The target, an acylphosphatase from Brochothrix: MDNLTTCEIQAYGTVQGVGFRYGTLFIARSLGLSGWVKNMPDYSVLIHVKGNKHDIITFIDKLKKGPTPSARVTKLETTWDIEPPIQTDFTIIY

The starting antibody Fv: VH: QVQLVQSGAEVKKPGASVKVSCKASGYNVLDDLFHWVRQAPGQGLEWMGRILFKIDDTKYAPRLQDRVTMTRDTSTSTVYMELSSLRSEDTAVYYCARQEIGQSIDYWGQGTTVTVSS VL: DVVMTQSPLSLPVTLGQPASISCKSSQSLLYYYGSKALHWFQQRPGQSPRRLIYKVSNRASGVPDRFSGSGSGTDFTLKISRVEAEDVGVYYCMQNLRGLYTFGQGTRLEIK

The two are predicted to dock like this:
Amino acid sequence: MDNLTTCEIQAYGTVQGVGFRYGTLFIARSLGLSGWVKNMPDYSVLIHVKGNKHDIITFIDKLKKGPTPSARVTKLETTWDIEPPIQTDFTIIY
Amino acid sequence: QVQLVQSGAEVKKPGASVKVSCKASGYNVLDDLFHWVRQAPGQGLEWMGRILFKIDDTKYAPRLQDRVTMTRDTSTSTVYMELSSLRSEDTAVYYCARQEIGQSIDYWGQGTTVTVSS
Amino acid sequence: DVVMTQSPLSLPVTLGQPASISCKSSQSLLYYYGSKALHWFQQRPGQSPRRLIYKVSNRASGVPDRFSGSGSGTDFTLKISRVEAEDVGVYYCMQNLRGLYTFGQGTRLEIK
């Protein structure tokens, strides 16, 4: 069975202007995950991530608890098995 | 060997709530999605929602999202589905089903019959 | 919501003959990795559903090779090359594009 998996994560709450994307970047890189994170016009943050499923679940858990002290996640929606991001590292996109 | 064992049949009156349990055994459930799917008498399957066990992440069918709540208990490896404001059309067999992330739904519970009648 | 439409809804078949069940989605299920968001389940009389075909064409463990799945985009097909008595039941397709799951109405296969 293929151990590589993908996930789209959309974070809602106090997630823009609080270092959320930079916190996300540091966590993703520490877990060896590829993908991207960006602010959305509806004030949410959207993330596409690729890597080992256990590491992605850990990543989501850390995001849910807030990747920075100022961030507050009130809802976090996940969609598994998406089109993989083309990135080979983890980046912030605009 | 994966087993999903559901709670027993329920008879409810309109306006009440029902909570169905599904206990998983035979493996580590933490990285799994658990789905609830119902089947009204003589009808097809209707997806209600799912929960990611480890982090309590839920997603519900838009049609039911105002009435359904899914929870889990990590100490007993059990997932729950609660449906409120019951109506006669909620009479159905309720199944839990497991999905390993990156795969498809594979294991199903035995089903729990919920009957809503005056 | 993606609507899944199966045809026929009732399928009487003579033993040993082929059977074909169509499943059409209201929107394309294509995405990277070639449209893998379509699955088939079998429900025998009085039983819980079981996985039959996953990701369009992969047979689940224990499923005979007379079952095959194909399709892409909006049109998908389940085929049984030679129907046996144990194949009686209802067959459902299911899609899971973008994390929302919907089933077709089901196709009831009977031996005539």

The site comprised a target helix running from Lys53 to Lys64 and a strand and loop from Thr78 to Pro84. The heavy chain met the helix and strand, while light CDR-L1 met the loop. Binder residues are labelled heavy or light and numbered sequentially along each chain. All structures and changes in binding described here were predicted, not measured.

## Trial 1: heavy Ile55→Leu

Heavy Ile55, in CDR-H2, lay against target Ile60 and Asp61 and made a backbone hydrogen bond to Lys64. With leucine, the predicted hold was neither appreciably tighter nor looser, so the starting sequence remained the working design. Leucine made the same contacts, suggesting that either hydrophobic isomer fitted.

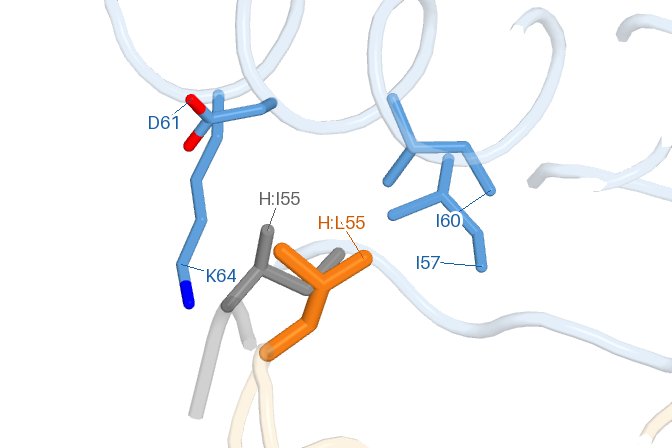
Heavy Ile55→Leu, with the old side chain in gray, the new in orange, and target Ile57, Ile60, Asp61 and Lys64 in blue. These views use one predicted model apiece and draw its polar contacts as dashes; only those that persist from model to model count as bonds in the text.

## Trial 2: heavy Gly102→Leu

Here leucine replaced a CDR-H3 glycine that grazed target Thr5. Predicted binding was greatly diminished, and glycine stayed. No reliable pose emerged; the loop may have lacked room for a side chain or needed glycine's backbone freedom.

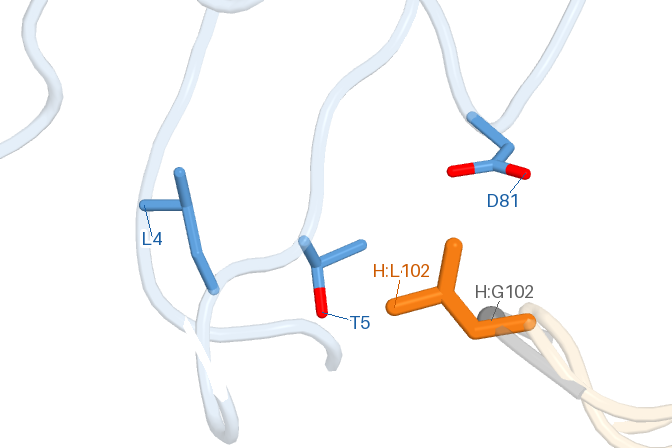
Heavy Gly102→Leu with target Leu4, Thr5 and Asp81.

## Trial 3: heavy Leu33→Phe

Heavy Leu33, in CDR-H1, had no consistent target contact. In silico, the phenylalanine variant's affinity improved, and it became the working design. The ring rested against target Trp80, probably reaching aromatic surface that leucine could not.

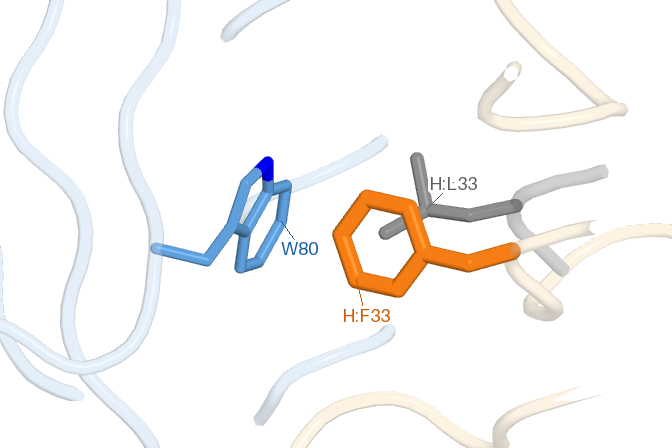
Heavy Leu33→Phe with target Trp80.

## Trial 4: heavy Asp31→Tyr + light Tyr31→Arg

Heavy Asp31 hydrogen-bonded to target His54 and contacted Ile57, while light Tyr31 lay against target Asp81. The two mutations were predicted to stabilize the complex and were carried forward.

Heavy Tyr31 lost the hydrogen bond but still covered target His54 and Ile57. Light Arg31 formed a salt bridge with target Glu83, and heavy Leu52 gained contact with target Ile57. Aromatic packing, charge pairing or both may have helped.

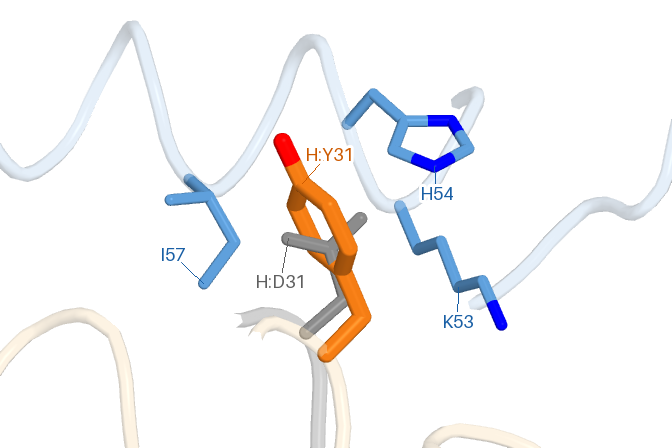
Heavy Asp31→Tyr with target Lys53, His54 and Ile57.

## Trial 5: light Leu97→Ile

Light Leu97, in CDR-L3, made no lasting contact with the target. Under this mutation, computed affinity hardly moved, and leucine was retained. Isoleucine was equally uninvolved, which probably explained the tolerance.

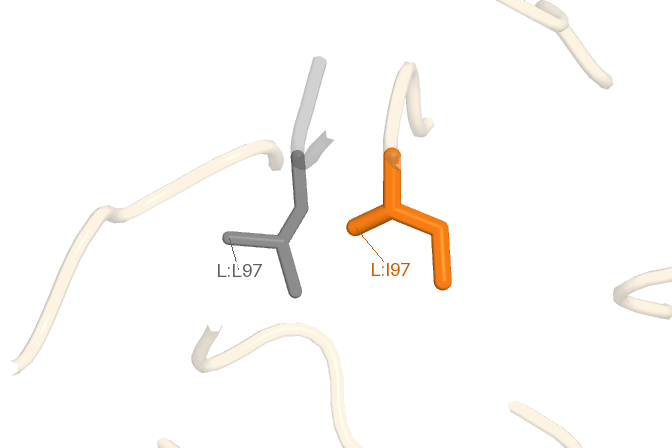
Light Leu97→Ile, with no target residue near enough to draw.

## Trial 6: heavy Gln99→His + light Tyr32→Asn

Heavy Gln99, in CDR-H3, brushed target Asp81, and light Tyr32 lay along target Ile82, Glu83 and Pro84. The mutations rendered the Fv a less potent binder in the prediction and were dropped.

Histidine made no persistent contact. Asparagine hydrogen-bonded to target Glu83 but left Ile82 and Pro84. Losing the ring's broad packing may have outweighed the new bond, although histidine could also have contributed.

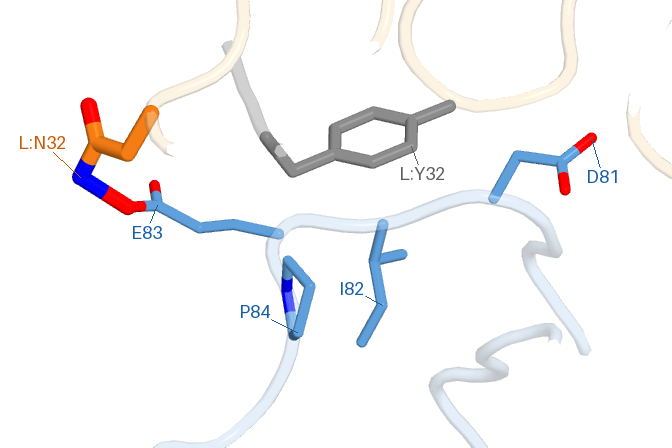
Light Tyr32→Asn with target Asp81, Ile82, Glu83 and Pro84.

## Trial 7: heavy Ile101→Leu + light Arg98→Tyr

Heavy Ile101, in CDR-H3, sat among target Thr5, Lys53, Ile57 and Trp80, while light Arg98 skimmed target Thr79. The modelled hold became looser, and neither mutation was kept.

Leucine gained a backbone hydrogen bond to target Lys53 but lost Thr5, and heavy Ile55 lost target Ile57. Tyrosine remained marginal at target Thr79. Either the altered branching or the removal of arginine's charge could have been responsible.

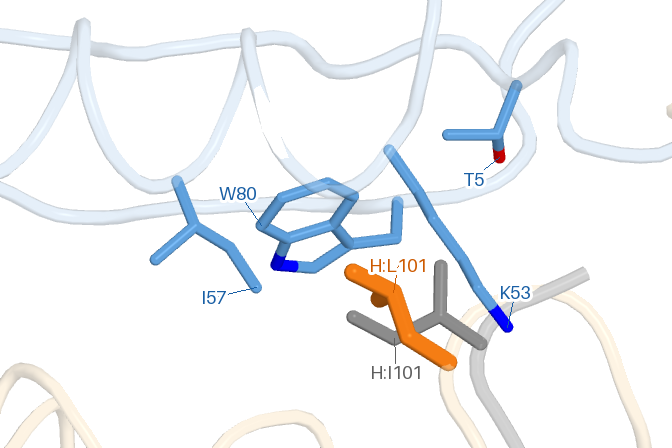
Heavy Ile101→Leu with target Thr5, Lys53, Ile57 and Trp80.

## Trial 8: light Ala37→Pro + light Gly99→Glu

Light Ala37, in CDR-L1, had no regular target partner, and light Gly99, in CDR-L3, only just reached target Thr79. Predicted binding was enhanced, and both mutations entered the working design.

Glutamate lay against target Trp80 and hydrogen-bonded to its backbone. Light Arg98 settled onto target Thr79, although heavy Arg50 lost its bond to the backbone of target Thr78. The new grip on the strand plausibly helped, but proline, without binding the target itself, may also have shaped its loop.

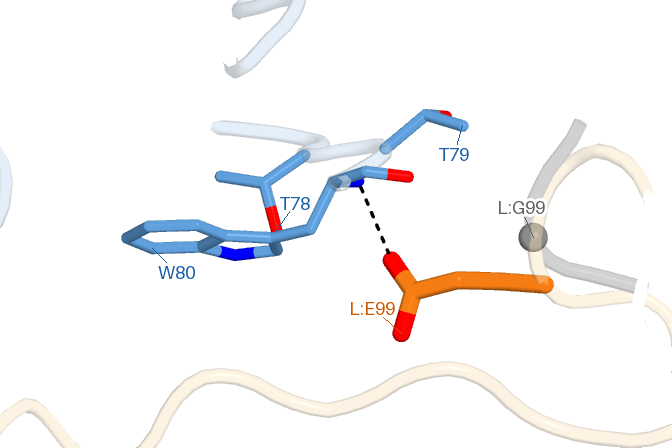
Light Gly99→Glu with target Thr78, Thr79 and Trp80.

## Trial 9: heavy Lys59→Leu

Heavy Lys59, in CDR-H2, hydrogen-bonded to target Thr79 and the backbone of Thr78. With leucine, computed affinity moved sharply downward, so lysine stayed. The variant could not be placed with confidence. Leucine's side chain cannot donate hydrogen bonds, so it probably removed an anchor to the strand.

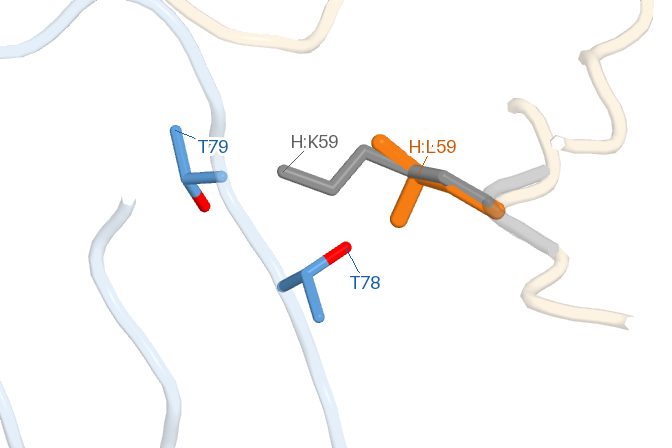
Heavy Lys59→Leu, overlaid on the earlier design's pose, with target Thr78 and Thr79.

## Trial 10: heavy Ile101→Val

Heavy Ile101 still contacted target Thr5, Lys53, Ile57 and Trp80. Valine left predicted binding potency about the same, and the working design stood. The shorter side chain kept only target Lys53 and Trp80, suggesting that the other two contacts added little.

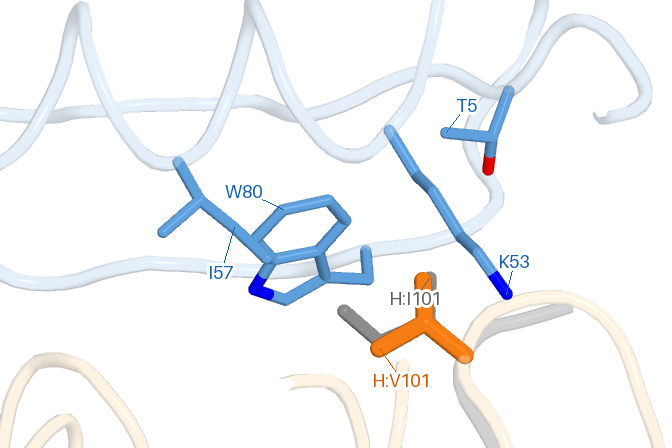
Heavy Ile101→Val with target Thr5, Lys53, Ile57 and Trp80.

## Trial 11: light Tyr32→Arg + light Glu99→Arg

Light Tyr32 by now only grazed target Glu83, whereas light Glu99 held target Trp80 through packing and a hydrogen bond to its backbone. The pair strongly destabilized the modelled complex and was discarded.

Light Arg32 remained peripheral. Light Arg99 gave up target Trp80 for a salt bridge with Glu77. That was probably a poor exchange, although neither mutation was tested alone.

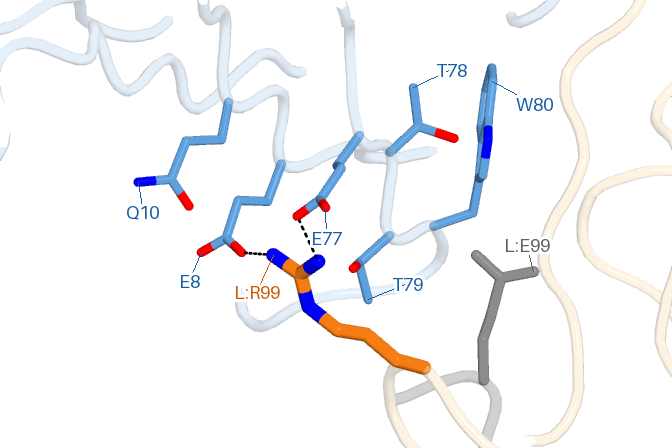
Light Glu99→Arg with target Glu8, Glu77, Thr79 and Trp80.

## Trial 12: heavy Leu52→Phe + heavy Asp57→Thr

In CDR-H2, heavy Leu52 spanned target Ile57 and Trp80, and heavy Asp57 hydrogen-bonded to target Thr78. The predicted hold became far looser, and both original residues stayed.

Phenylalanine lost target Trp80, and threonine touched Thr78 without bonding. Heavy Lys59 lost its bond to the target backbone, and heavy Ile101 and light Arg98 lost packing. Gains elsewhere, including a salt bridge from heavy Asp56 to target Lys64, apparently did not compensate.

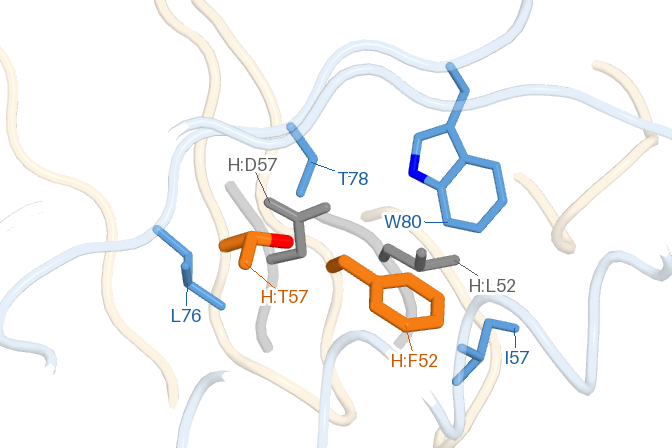
Heavy Leu52→Phe + heavy Asp57→Thr with target Ile57, Leu76, Thr78 and Trp80.

## Trial 13: heavy Asp57→Leu

Here heavy Asp57, the partner of target Thr78, was replaced alone. Predicted binding was diminished, and aspartate was kept.

Leucine merely brushed target Ile60, Lys64, Leu76 and Thr78. Heavy Lys59 traded both strand hydrogen bonds for a salt bridge with target Glu77, and heavy Leu52 lost target Trp80. Aspartate may therefore have helped position the lysine as well as binding the target.

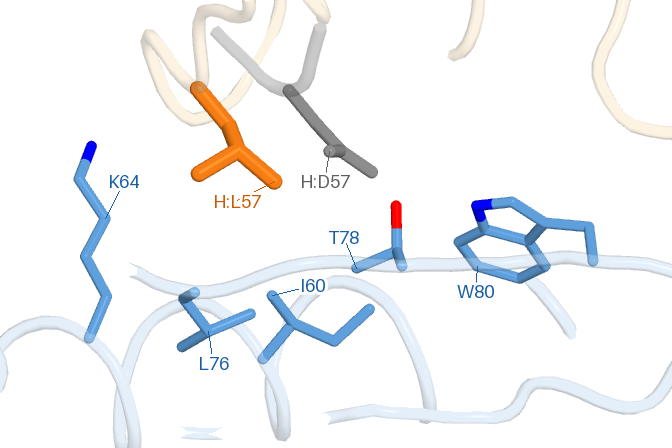
Heavy Asp57→Leu with target Ile60, Lys64, Leu76 and Thr78.

## Trial 14: heavy Arg50→Lys + heavy Leu52→Ile

Heavy Arg50 hydrogen-bonded to target Thr78, and heavy Leu52 rested on target Ile57 and Trp80. In silico, affinity declined steeply, and the variant was set aside.

The pose shifted: lysine found no stable partner, isoleucine scarcely reached target Ile57, and heavy Asp57 and Lys59 lost their bonds to target Thr78. New salt bridges to target Lys53 and Lys64 seemingly could not replace that network. Side-chain shape appeared to matter even with charge and hydrophobicity conserved.

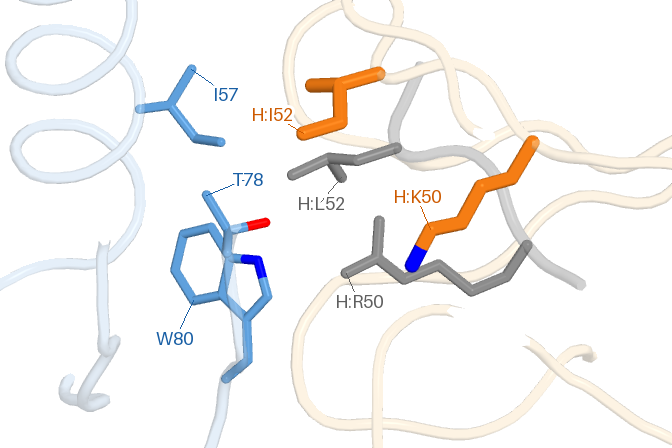
Heavy Arg50→Lys + heavy Leu52→Ile with target Ile57, Thr78 and Trp80.

## Trial 15: heavy Phe34→Leu + light Leu100→Pro

Neither heavy Phe34, in CDR-H1, nor light Leu100, in CDR-L3, consistently touched the target. The mutations were predicted to destabilize the complex severely and were not adopted.

The new residues made no steady contacts either, but light Arg98 lost target Glu8 and Thr79, and light Glu99 lost its bond to target Trp80. Light Arg31 gained a bond to the backbone of target Asp81. Proline may have distorted CDR-L3, or leucine may have disturbed the Fv's internal packing.

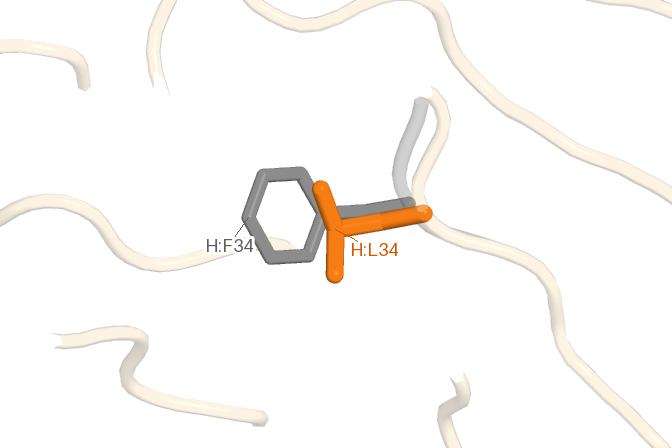
Heavy Phe34→Leu, with no target residue near enough to draw.

## Trial 16: heavy Lys59→Thr + heavy Ile101→Trp

Heavy Lys59 bonded to target Thr78 and Thr79, and heavy Ile101 nestled among target Thr5, Lys53, Ile57 and Trp80. The pair made predicted binding far less potent and was rejected. No trustworthy pose was available to explain why. Threonine may have been too short, tryptophan too bulky, or both.

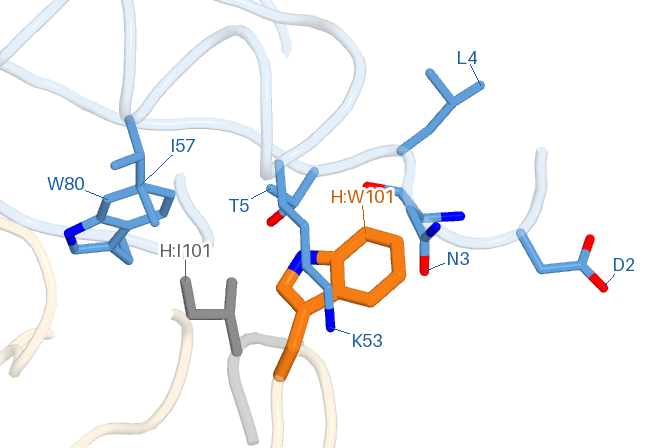
Heavy Ile101→Trp, overlaid on the earlier design's pose, with target Thr5, Lys53, Ile57 and Trp80.

## The design and its interface

The best design came from trial 8 and carried heavy Asp31→Tyr + heavy Leu33→Phe + light Tyr31→Arg + light Ala37→Pro + light Gly99→Glu. Its predicted binding was far better than the starting design's, with a confidently modelled interface.

Final sequence: VH: QVQLVQSGAEVKKPGASVKVSCKASGYNVLYDFFHWVRQAPGQGLEWMGRILFKIDDTKYAPRLQDRVTMTRDTSTSTVYMELSSLRSEDTAVYYCARQEIGQSIDYWGQGTTVTVSS VL: DVVMTQSPLSLPVTLGQPASISCKSSQSLLRYYGSKPLHWFQQRPGQSPRRLIYKVSNRASGVPDRFSGSGSGTDFTLKISRVEAEDVGVYYCMQNLRELYTFGQGTRLEIK

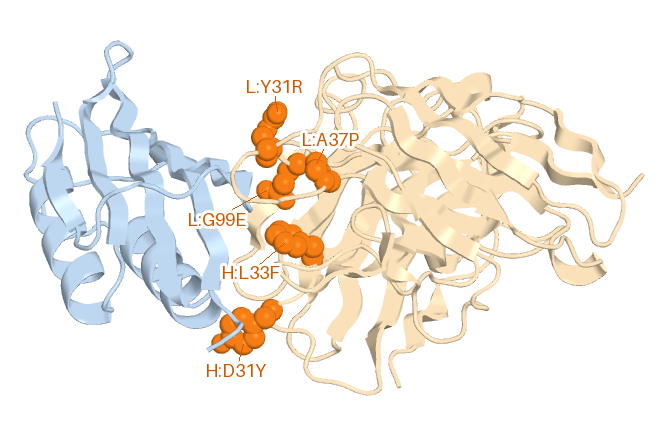
The final complex, with the target in pale blue, the binder in pale orange and the mutated side chains as orange spheres.

The predictions favored hydrophobic cover over target Ile57, Ile60 and Trp80: phenylalanine at heavy 33, the only individually isolated gain, with leucine at heavy 52, isoleucine or leucine at heavy 55, and isoleucine or valine at heavy 101. Heavy Tyr31 and light Arg31 were favored as a pair.

Along target Thr78 to Trp80, they favored precisely placed polar side chains: heavy Arg50, Asp57 and Lys59, light Glu99 (introduced with light Pro37), and light Arg98, which also paired with target Glu8.

They disfavored leucine at heavy 57, 59 or 102, and the combined replacement of heavy Phe34 and light Leu100 behind the interface. Variants that exchanged hydrogen bonds to the strand for salt bridges elsewhere were repeatedly predicted to bind less well.